Target: nitrite reductase (NADH) small subunit/3-phenylpropionate/trans-cinnamate dioxygenase ferredoxin subunit, from Pirellulaceae.

Target sequence: MSEYENVGKVTEFEDNVGRAFSIKDRMVAVFRKGDQWYAIDDMCPHMGASLAEGYVEGNSVSCPWHAWRFCIVDGTWEDNPRTKVDCFDVKVENDEVWVRAKPTSDSTSEA

Starting minibinder sequence: QSLREEFERFLDRLFDEMRRELRERVRREGFNMSEADVDRYIEYQREKYRDAYFDEFLEERRR

The predicted pose of the binder on its target:
Amino acid sequence: MSEYENVGKVTEFEDNVGRAFSIKDRMVAVFRKGDQWYAIDDMCPHMGASLAEGYVEGNSVSCPWHAWRFCIVDGTWEDNPRTKVDCFDVKVENDEVWVRAKPTSDSTSEA
Amino acid sequence: QSLREEFERFLDRLFDEMRRELRERVRREGFNMSEADVDRYIEYQREKYRDAYFDEFLEERRR
Repeated sequence: MSEYENVGKVTEFEDNVGRAFSIKDRMVAVFRKGDQWYAIDDMCPHMGASLAEGYVEGNSVSCPWHAWRFCIVDGTWEDNPRTKVDCFDVKVENDEVWVRAKPTSDSTSEA
Repeated sequence: QSLREEFERFLDRLFDEMRRELRERVRREGFNMSEADVDRYIEYQREKYRDAYFDEFLEERRR
């Protein structure tokens, strides 16, 4: 049974504004885009900046320190797509937001 | 002395800074992470992105 952790109510999240949470032994950045919810590893691999504090445009978040861009949907570093940050499943139940502690098992068919 | 030893020292400095910043953030913002949790997370990041860090290390040497 997968374990989800509560990260707050939907009304605590603003569109395109990330929020960081500790979930088990990880830092996770959660993003809201209307009725869509996304979560990625919060630590930018470049120098450890918080991606939750980054600038969101479209489905990309820019690291606040050096403007590396990551897709919030699949974690892909957009300038070097072989590098991905972890992604996490998000669900909403009864206006509360839940994040699964185990990273998403993404597409395995990359050739 | 070797390029590999220089790279490991680069990683040591980078991750010492990242660990300190994360510990401070955990204390300041009240995240539920023990010191051991922080160490495990930092080590995970170091190993997951080693190739990307090597590329960054090489770029810094060119300066």

All structures and changes in binding described here are computed predictions, not experimental measurements.

## Round 1: the loop

Q: What does Met33→Asn, in the loop between the binder's two helices, do to the starting design?

A: Predicted binding is reduced. Met33 lies against the target's Ser22, Asp25 and Met27, whereas the shorter, polar Asn makes only a hydrogen bond to Ser22. Elsewhere, two hydrogen bonds form and two break, including the one from neighboring Asn32. A likely reading is that one polar contact cannot replace methionine's broader coverage. The starting design remains the parent, the best design so far.

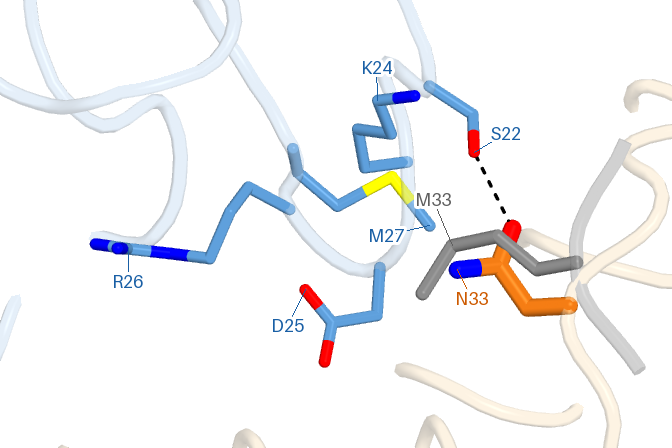
Met33→Asn is shown near the target's Ser22, Asp25 and Met27, with the old side chain in gray, the new one in orange and target residues in blue. In every panel, a dashed line is a polar contact in that particular model; the text counts only contacts that most of the models share.

## Round 2: loop and second helix

Q: How does the binder fare with Phe31→Ile/Tyr49→Arg?

A: The pair is disfavored by the calculation and is dropped. The Phe31 ring spans the target's Ala20, Phe21, Ser22 and Met27, but Ile reaches only Met27. Arg49 keeps tyrosine's contact with the target's Pro45 while losing Thr83 and Val85. The binder's Met18 and Leu22 also lose contacts. Reduced nonpolar coverage is a plausible cause, though neither substitution can be blamed individually.

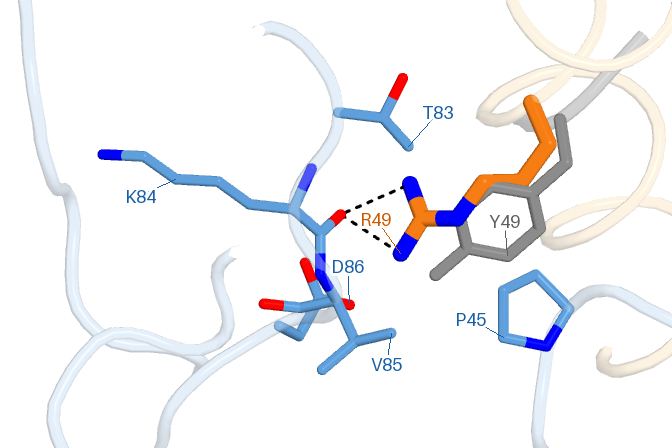
Tyr49→Arg is shown with the target's Pro45, Thr83 and Val85.

## Round 3: both helices

Q: What follows from Met18→Phe in the first helix and Glu56→Asp in the second?

A: Predicted binding is essentially unchanged. Phe18 still meets the target's Met47 and Gly48, but not Met43, which the flexible methionine also reaches. Asp56, one carbon shorter than Glu, loses the hydrogen bond to the target's His46 and only grazes that ring. Neither lost contact appears essential, and the parent stays.

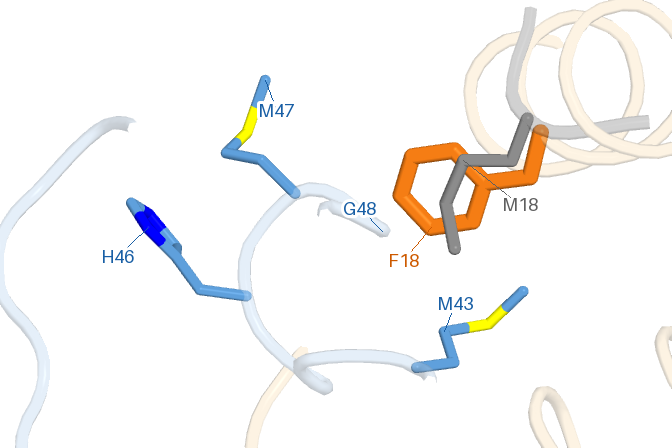
Met18→Phe is shown beside the target's Met43, Met47 and Gly48.

## Round 4: position 56

Q: Does reversing a charge with Glu56→Lys matter?

A: The variant ranks about level with the parent and is not kept. Lys gives up the hydrogen bond to the target's His46 and makes little contact in its place. Since this substitution is made alone, it suggests more directly that glutamate's charge and hydrogen bond contribute little here.

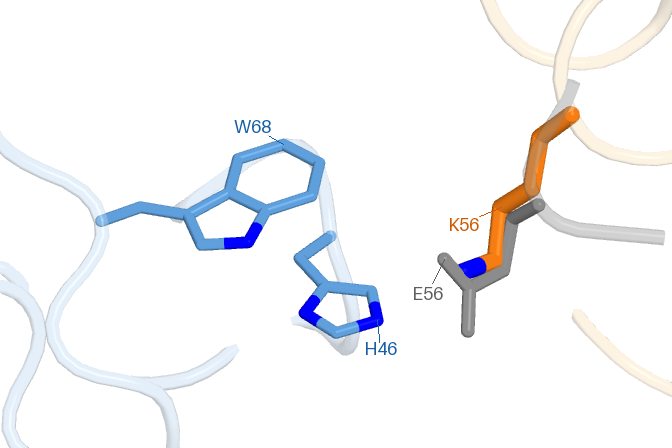
Glu56→Lys is shown near the target's His46 and Trp68.

## Round 5: helices and loop

Q: How does Met18→His/Asn32→Trp/Asp37→Arg/Glu56→Asn compare with the parent?

A: It is predicted to bind worse, so the parent stands. His18 retains the contacts with the target's Met43, Met47 and Gly48, but puts a polar ring on a largely nonpolar patch. Trp32 loses the backbone hydrogen bond to the target's Ser22, and Asn56 leaves His46 for a faint contact with Trp77.

Arg37 looks helpful, forming a salt bridge with the target's Asp25 and touching Lys24, and the binder's Asp55 gains a salt bridge to the target's Arg82. Those additions do not rescue the combination, and the source of the decline cannot be isolated.

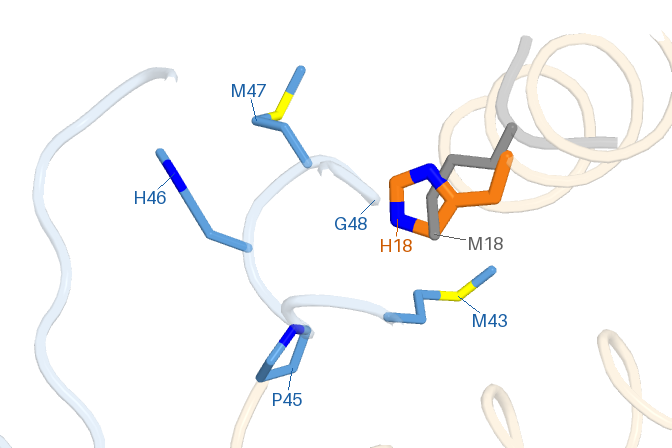
Met18→His is shown with the target's Met43, Met47 and Gly48.

## Round 6: the second helix

Q: What is the effect of Gln45→Asn/Glu56→Met?

A: Predicted binding is improved, and this design becomes the parent. Asn45 stays against the target's Met43 but loses glutamine's hydrogen bond to Asp41. Met56 trades the hydrogen bond to the target's His46 for contact with both His46 and Trp68, while the binder's Ala52 now meets the target's Trp77.

A flexible, nonpolar side chain plausibly suits these aromatic rings better than the charged ones tried at position 56. The credit belongs to the pair, however, as neither substitution is tested alone.

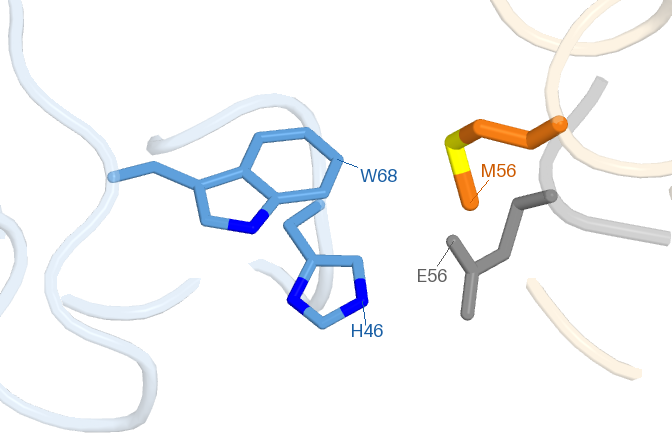
Glu56→Met is shown beside the target's His46 and Trp68.

## Round 7: position 32

Q: What happens with Asn32→Ser in the binder's loop?

A: The calculation shows no real preference, and Asn32 stays. The hydrogen bond to the target's Ser22 involves the backbone and survives the swap, which probably explains why another small polar residue serves equally well. The binder's Ala52 loses its contact with the target's Trp77 at no evident cost.

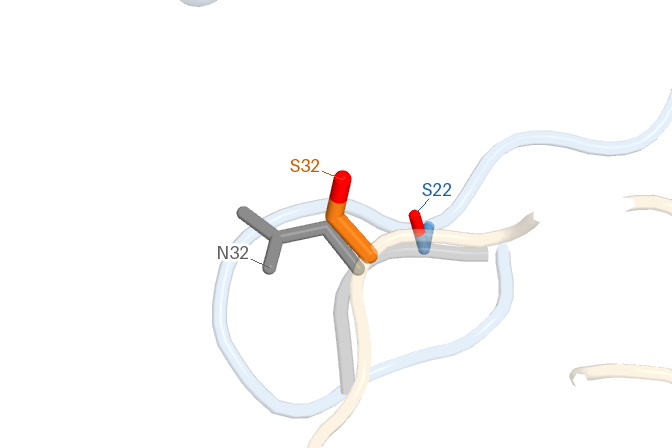
Asn32→Ser is shown next to the target's Ser22.

## Round 8: position 18

Q: How does Met18→Pro, within the first helix, affect the design?

A: It ranks worse and is discarded. Pro still touches the target's Met47 and Gly48 but misses Met43, and the binder's Asp37 comes close to the like-charged Asp25 of the target. Phe18 also misses Met43 in round 3 without a penalty, so that loss is an incomplete explanation. Proline lacks the amide hydrogen needed for helical hydrogen bonding, and it may distort the helix.

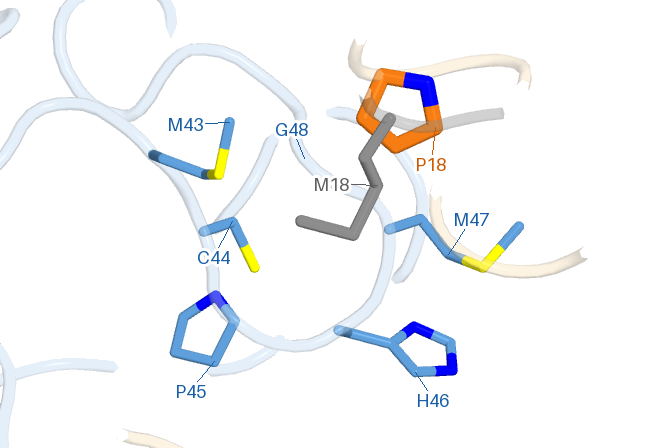
Met18→Pro is shown with the target's Met43, Met47 and Gly48.

## Round 9: position 52

Q: What does Ala52→Leu do in the second helix?

A: This variant is predicted to bind far better and takes over as the parent. Alanine's methyl group reaches only the target's Trp77, while leucine nestles against Pro45, Trp68 and Trp77 together. With no other substitution present, the gain belongs to Leu52. Its branched hydrocarbon side chain apparently fills a hydrophobic pocket that alanine leaves mostly empty.

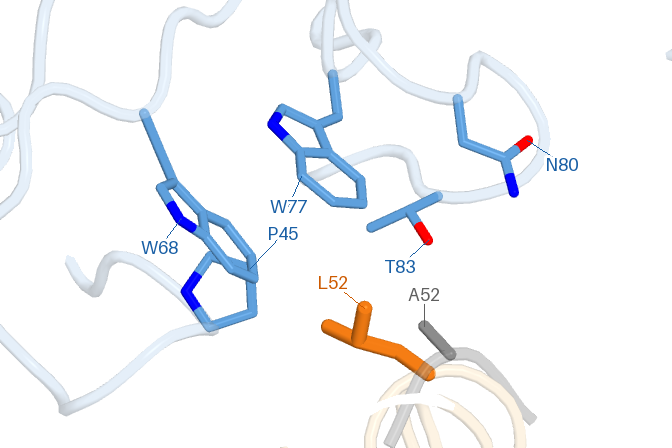
Ala52→Leu is shown among the target's Pro45, Trp68 and Trp77.

## Round 10: along the chain

Q: Where does Glu21→Arg/Phe31→Tyr/Ile42→Met/Arg63→Gln rank against the parent?

A: It ranks better, and all four substitutions are carried forward. In the first helix, Arg21 reaches the target's Trp65, whereas Glu has no lasting contact. Arginine can lie favorably against an aromatic ring, which may help. Tyr31 covers the same target residues as Phe: Ala20, Phe21, Ser22 and Met27. Position 42 only brushes the target's Met43 before and after, and terminal position 63 stays clear of the interface. The Trp65 contact is the visible addition, but it is not established as the cause.

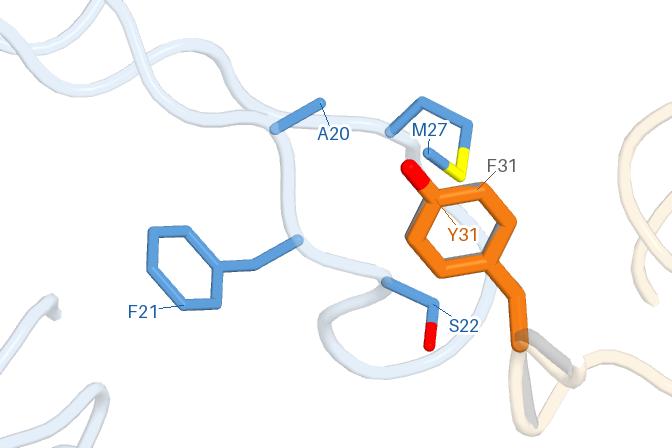
Phe31→Tyr is shown against the target's Ala20, Phe21, Ser22 and Met27.

## Round 11: helices and loop

Q: What comes of Leu14→Ile/Met33→Arg/Tyr49→Phe/Leu52→Phe?

A: Predicted binding is greatly reduced, and the set is rejected. Ile14 loses only a marginal contact with the target's His46. Arg33 hydrogen-bonds to the target's Ser22 and the backbone of Lys24, Asp25 and Arg26, but abandons Met27. Nearby, the binder's Tyr31 loses the target's Ala20, and Asn32 loses its backbone hydrogen bond. Phe49 and Phe52 keep their predecessors' contacts and add the target's Lys84 and His46, respectively.

More contacts need not mean a better fit. Arg33 may unsettle the loop, or Phe52 may crowd its pocket, but this round cannot separate those possibilities.

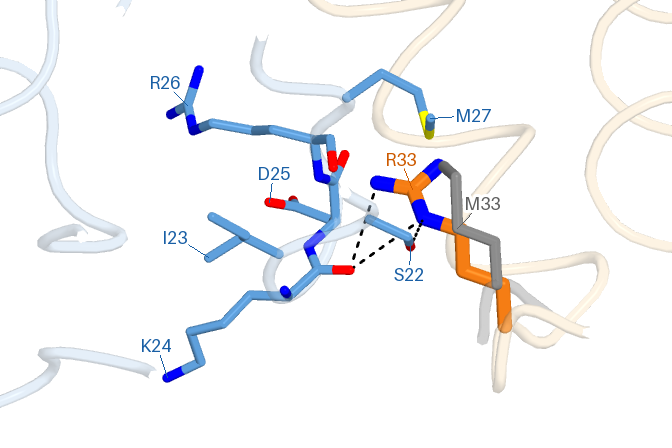
Met33→Arg is shown beside the target's stretch from Ser22 to Met27.

## Round 12: position 44

Q: What if Tyr44→Phe removes a hydroxyl group from the second helix?

A: Predicted binding holds about steady, so Tyr44 is retained. Phe remains against the target's Arg26 but loses all contact with Asp86, including the hydrogen bond. The binder's Lys48 and Tyr31 also shed some contacts. The hydroxyl seems dispensable, perhaps because water can satisfy the target's aspartate just as well.

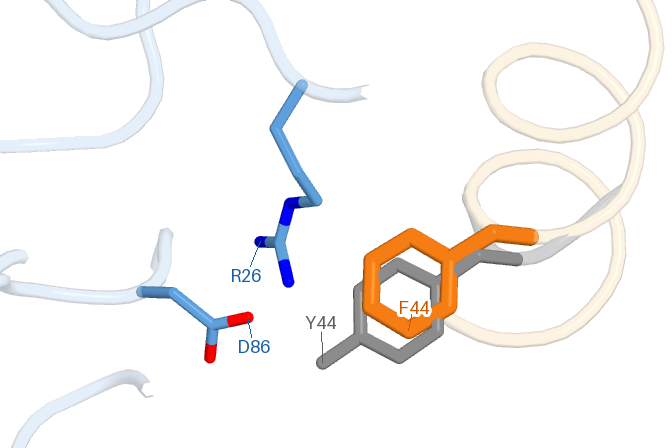
Tyr44→Phe is shown with the target's Arg26 and Asp86.

## Round 13: position 21

Q: How does the first helix take Arg21→His?

A: The calculation rates the two about equally, and Arg21 stays. Histidine also rests against the target's Trp65. Both side chains offer a flat group to the tryptophan ring, so arginine's length and full positive charge appear unnecessary.

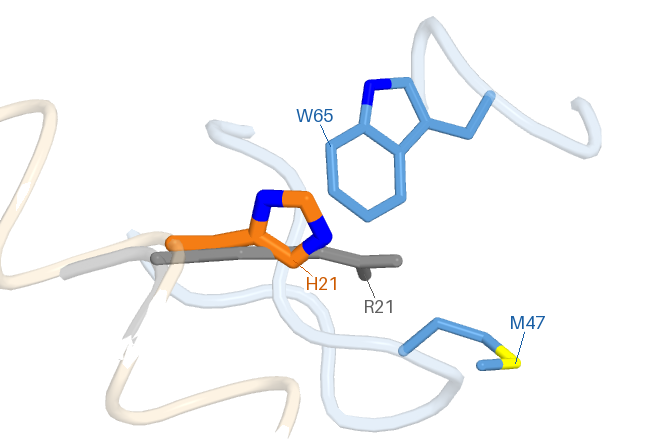
Arg21→His is shown near the target's Met47 and Trp65.

## Round 14: the second helix

Q: What is the result of Tyr49→Asn/Leu52→Lys?

A: The variant is predicted to bind worse and is set aside. Asn49 only skims the target's Pro45, Thr83 and Lys84, losing Val85. Lys52 contacts the target's Pro45 and Trp68 and hydrogen-bonds to the Pro45 backbone, but no longer meets Trp77. The binder's Lys48 also loses its salt bridge with the target's Asp86. A charge in the hydrophobic pocket is a likely liability, though the smaller residue at 49 may share the blame.

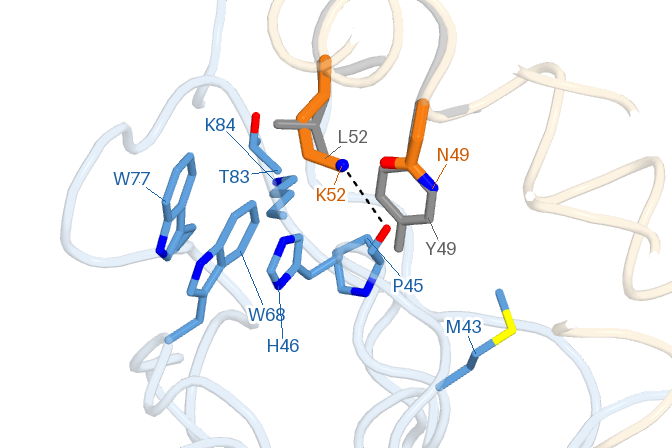
Tyr49→Asn/Leu52→Lys is shown with the target's Pro45, Trp68, Trp77 and Thr83.

## Round 15: both helices

Q: How does Arg21→Glu/Tyr49→Phe compare with the parent?

A: Predicted binding shows no clear change, and the parent is kept. Glu21 loses the contact with the target's Trp65, while Phe49 preserves those with Pro45, Thr83 and Val85 and adds Lys84. Unless the two effects cancel, neither the Trp65 contact nor the Tyr49 hydroxyl matters much. This weakens the case for crediting Arg21 in round 10, and makes Phe49 an unlikely culprit in round 11.

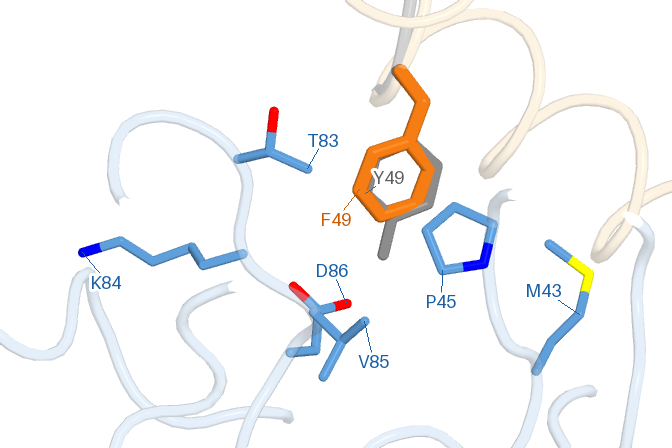
Tyr49→Phe is shown with the target's Pro45, Thr83, Lys84 and Val85.

## Round 16: aromatic positions

Q: What does Phe10→Trp/Tyr31→Phe/Tyr49→His/Tyr53→His do?

A: It ranks about the same as the parent and is not adopted. Position 10 stays off the target, and Phe31 matches the contacts of Tyr31. His49 touches only the target's Pro45. His53 keeps the hydrogen bond to that proline's backbone but loses the close packing against it. The binder's Glu29 also nears the target's like-charged Glu53.

His49 loses the same contacts as Arg49 in round 2, so those losses alone probably do not explain that earlier decline. Why this thinner interface is tolerated is not clear from the contacts.

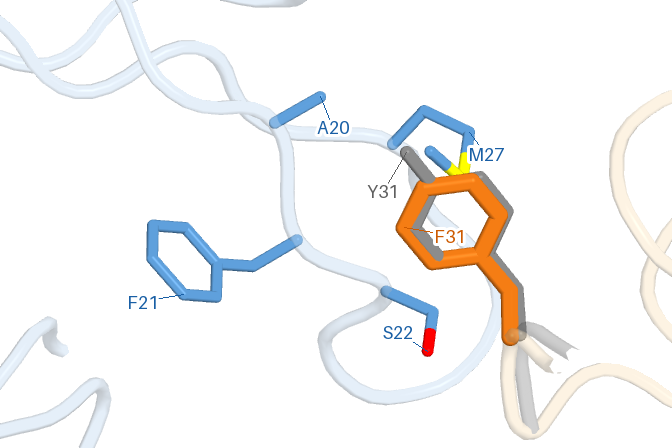
Tyr31→Phe is shown with the target's Ala20, Phe21, Ser22 and Met27.

## The resulting design

The best design overall comes from round 10 and carries Glu21→Arg/Phe31→Tyr/Ile42→Met/Gln45→Asn/Ala52→Leu/Glu56→Met/Arg63→Gln. It is predicted to bind far better than the starting design, and its interface is modelled with confidence.

Final sequence: QSLREEFERFLDRLFDEMRRRLRERVRREGYNMSEADVDRYMEYNREKYRDLYFDMFLEERRQ

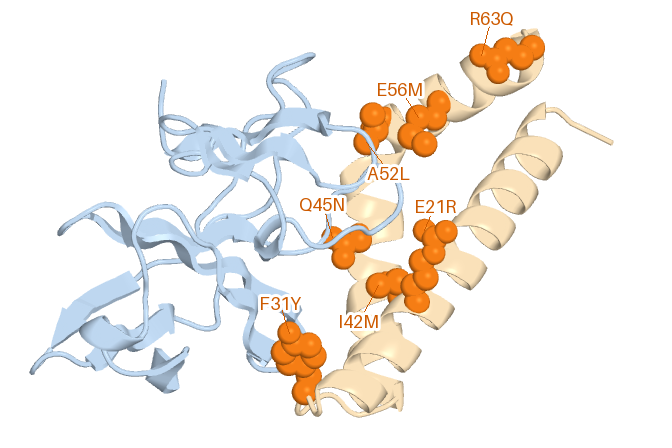
The whole final complex is shown with the target in pale blue, the binder in pale orange and the side chains that differ from the start as orange spheres.

## What this target wants

Most clearly, the predictions favor a medium-sized hydrophobic side chain, leucine, at binder position 52, against the target's Pro45, Trp68 and Trp77. Methionine at 56, beside the target's His46, is favored together with Asn45. In the loop, the calculation prefers Met33 and appears to suit either Phe or Tyr at 31, both covering the target's Ser22 and Met27. Position 18 accepts Met or Phe against the target's Met47 and Gly48, and position 49 accepts Tyr, Phe or His against Pro45.

The modelled interface also includes salt bridges from the binder's Arg25, Arg40 and Lys48 to the target's Asp42, Asp25 and Asp86, respectively, and hydrogen bonds from the binder's Tyr41 to the target's Met27 backbone and Asp41. These binder positions are never varied, so their importance is untested. Positions 21, 32 and 44 tolerate some change.

The predictions argue against proline at 18 and asparagine at 33. With less certainty, because they appear only in combinations, they also disfavor Ile31, Arg33, Arg or Asn at 49, and Lys or Phe at 52. Overall, they favor well-fitted nonpolar contact over additional hydrogen bonds or salt bridges.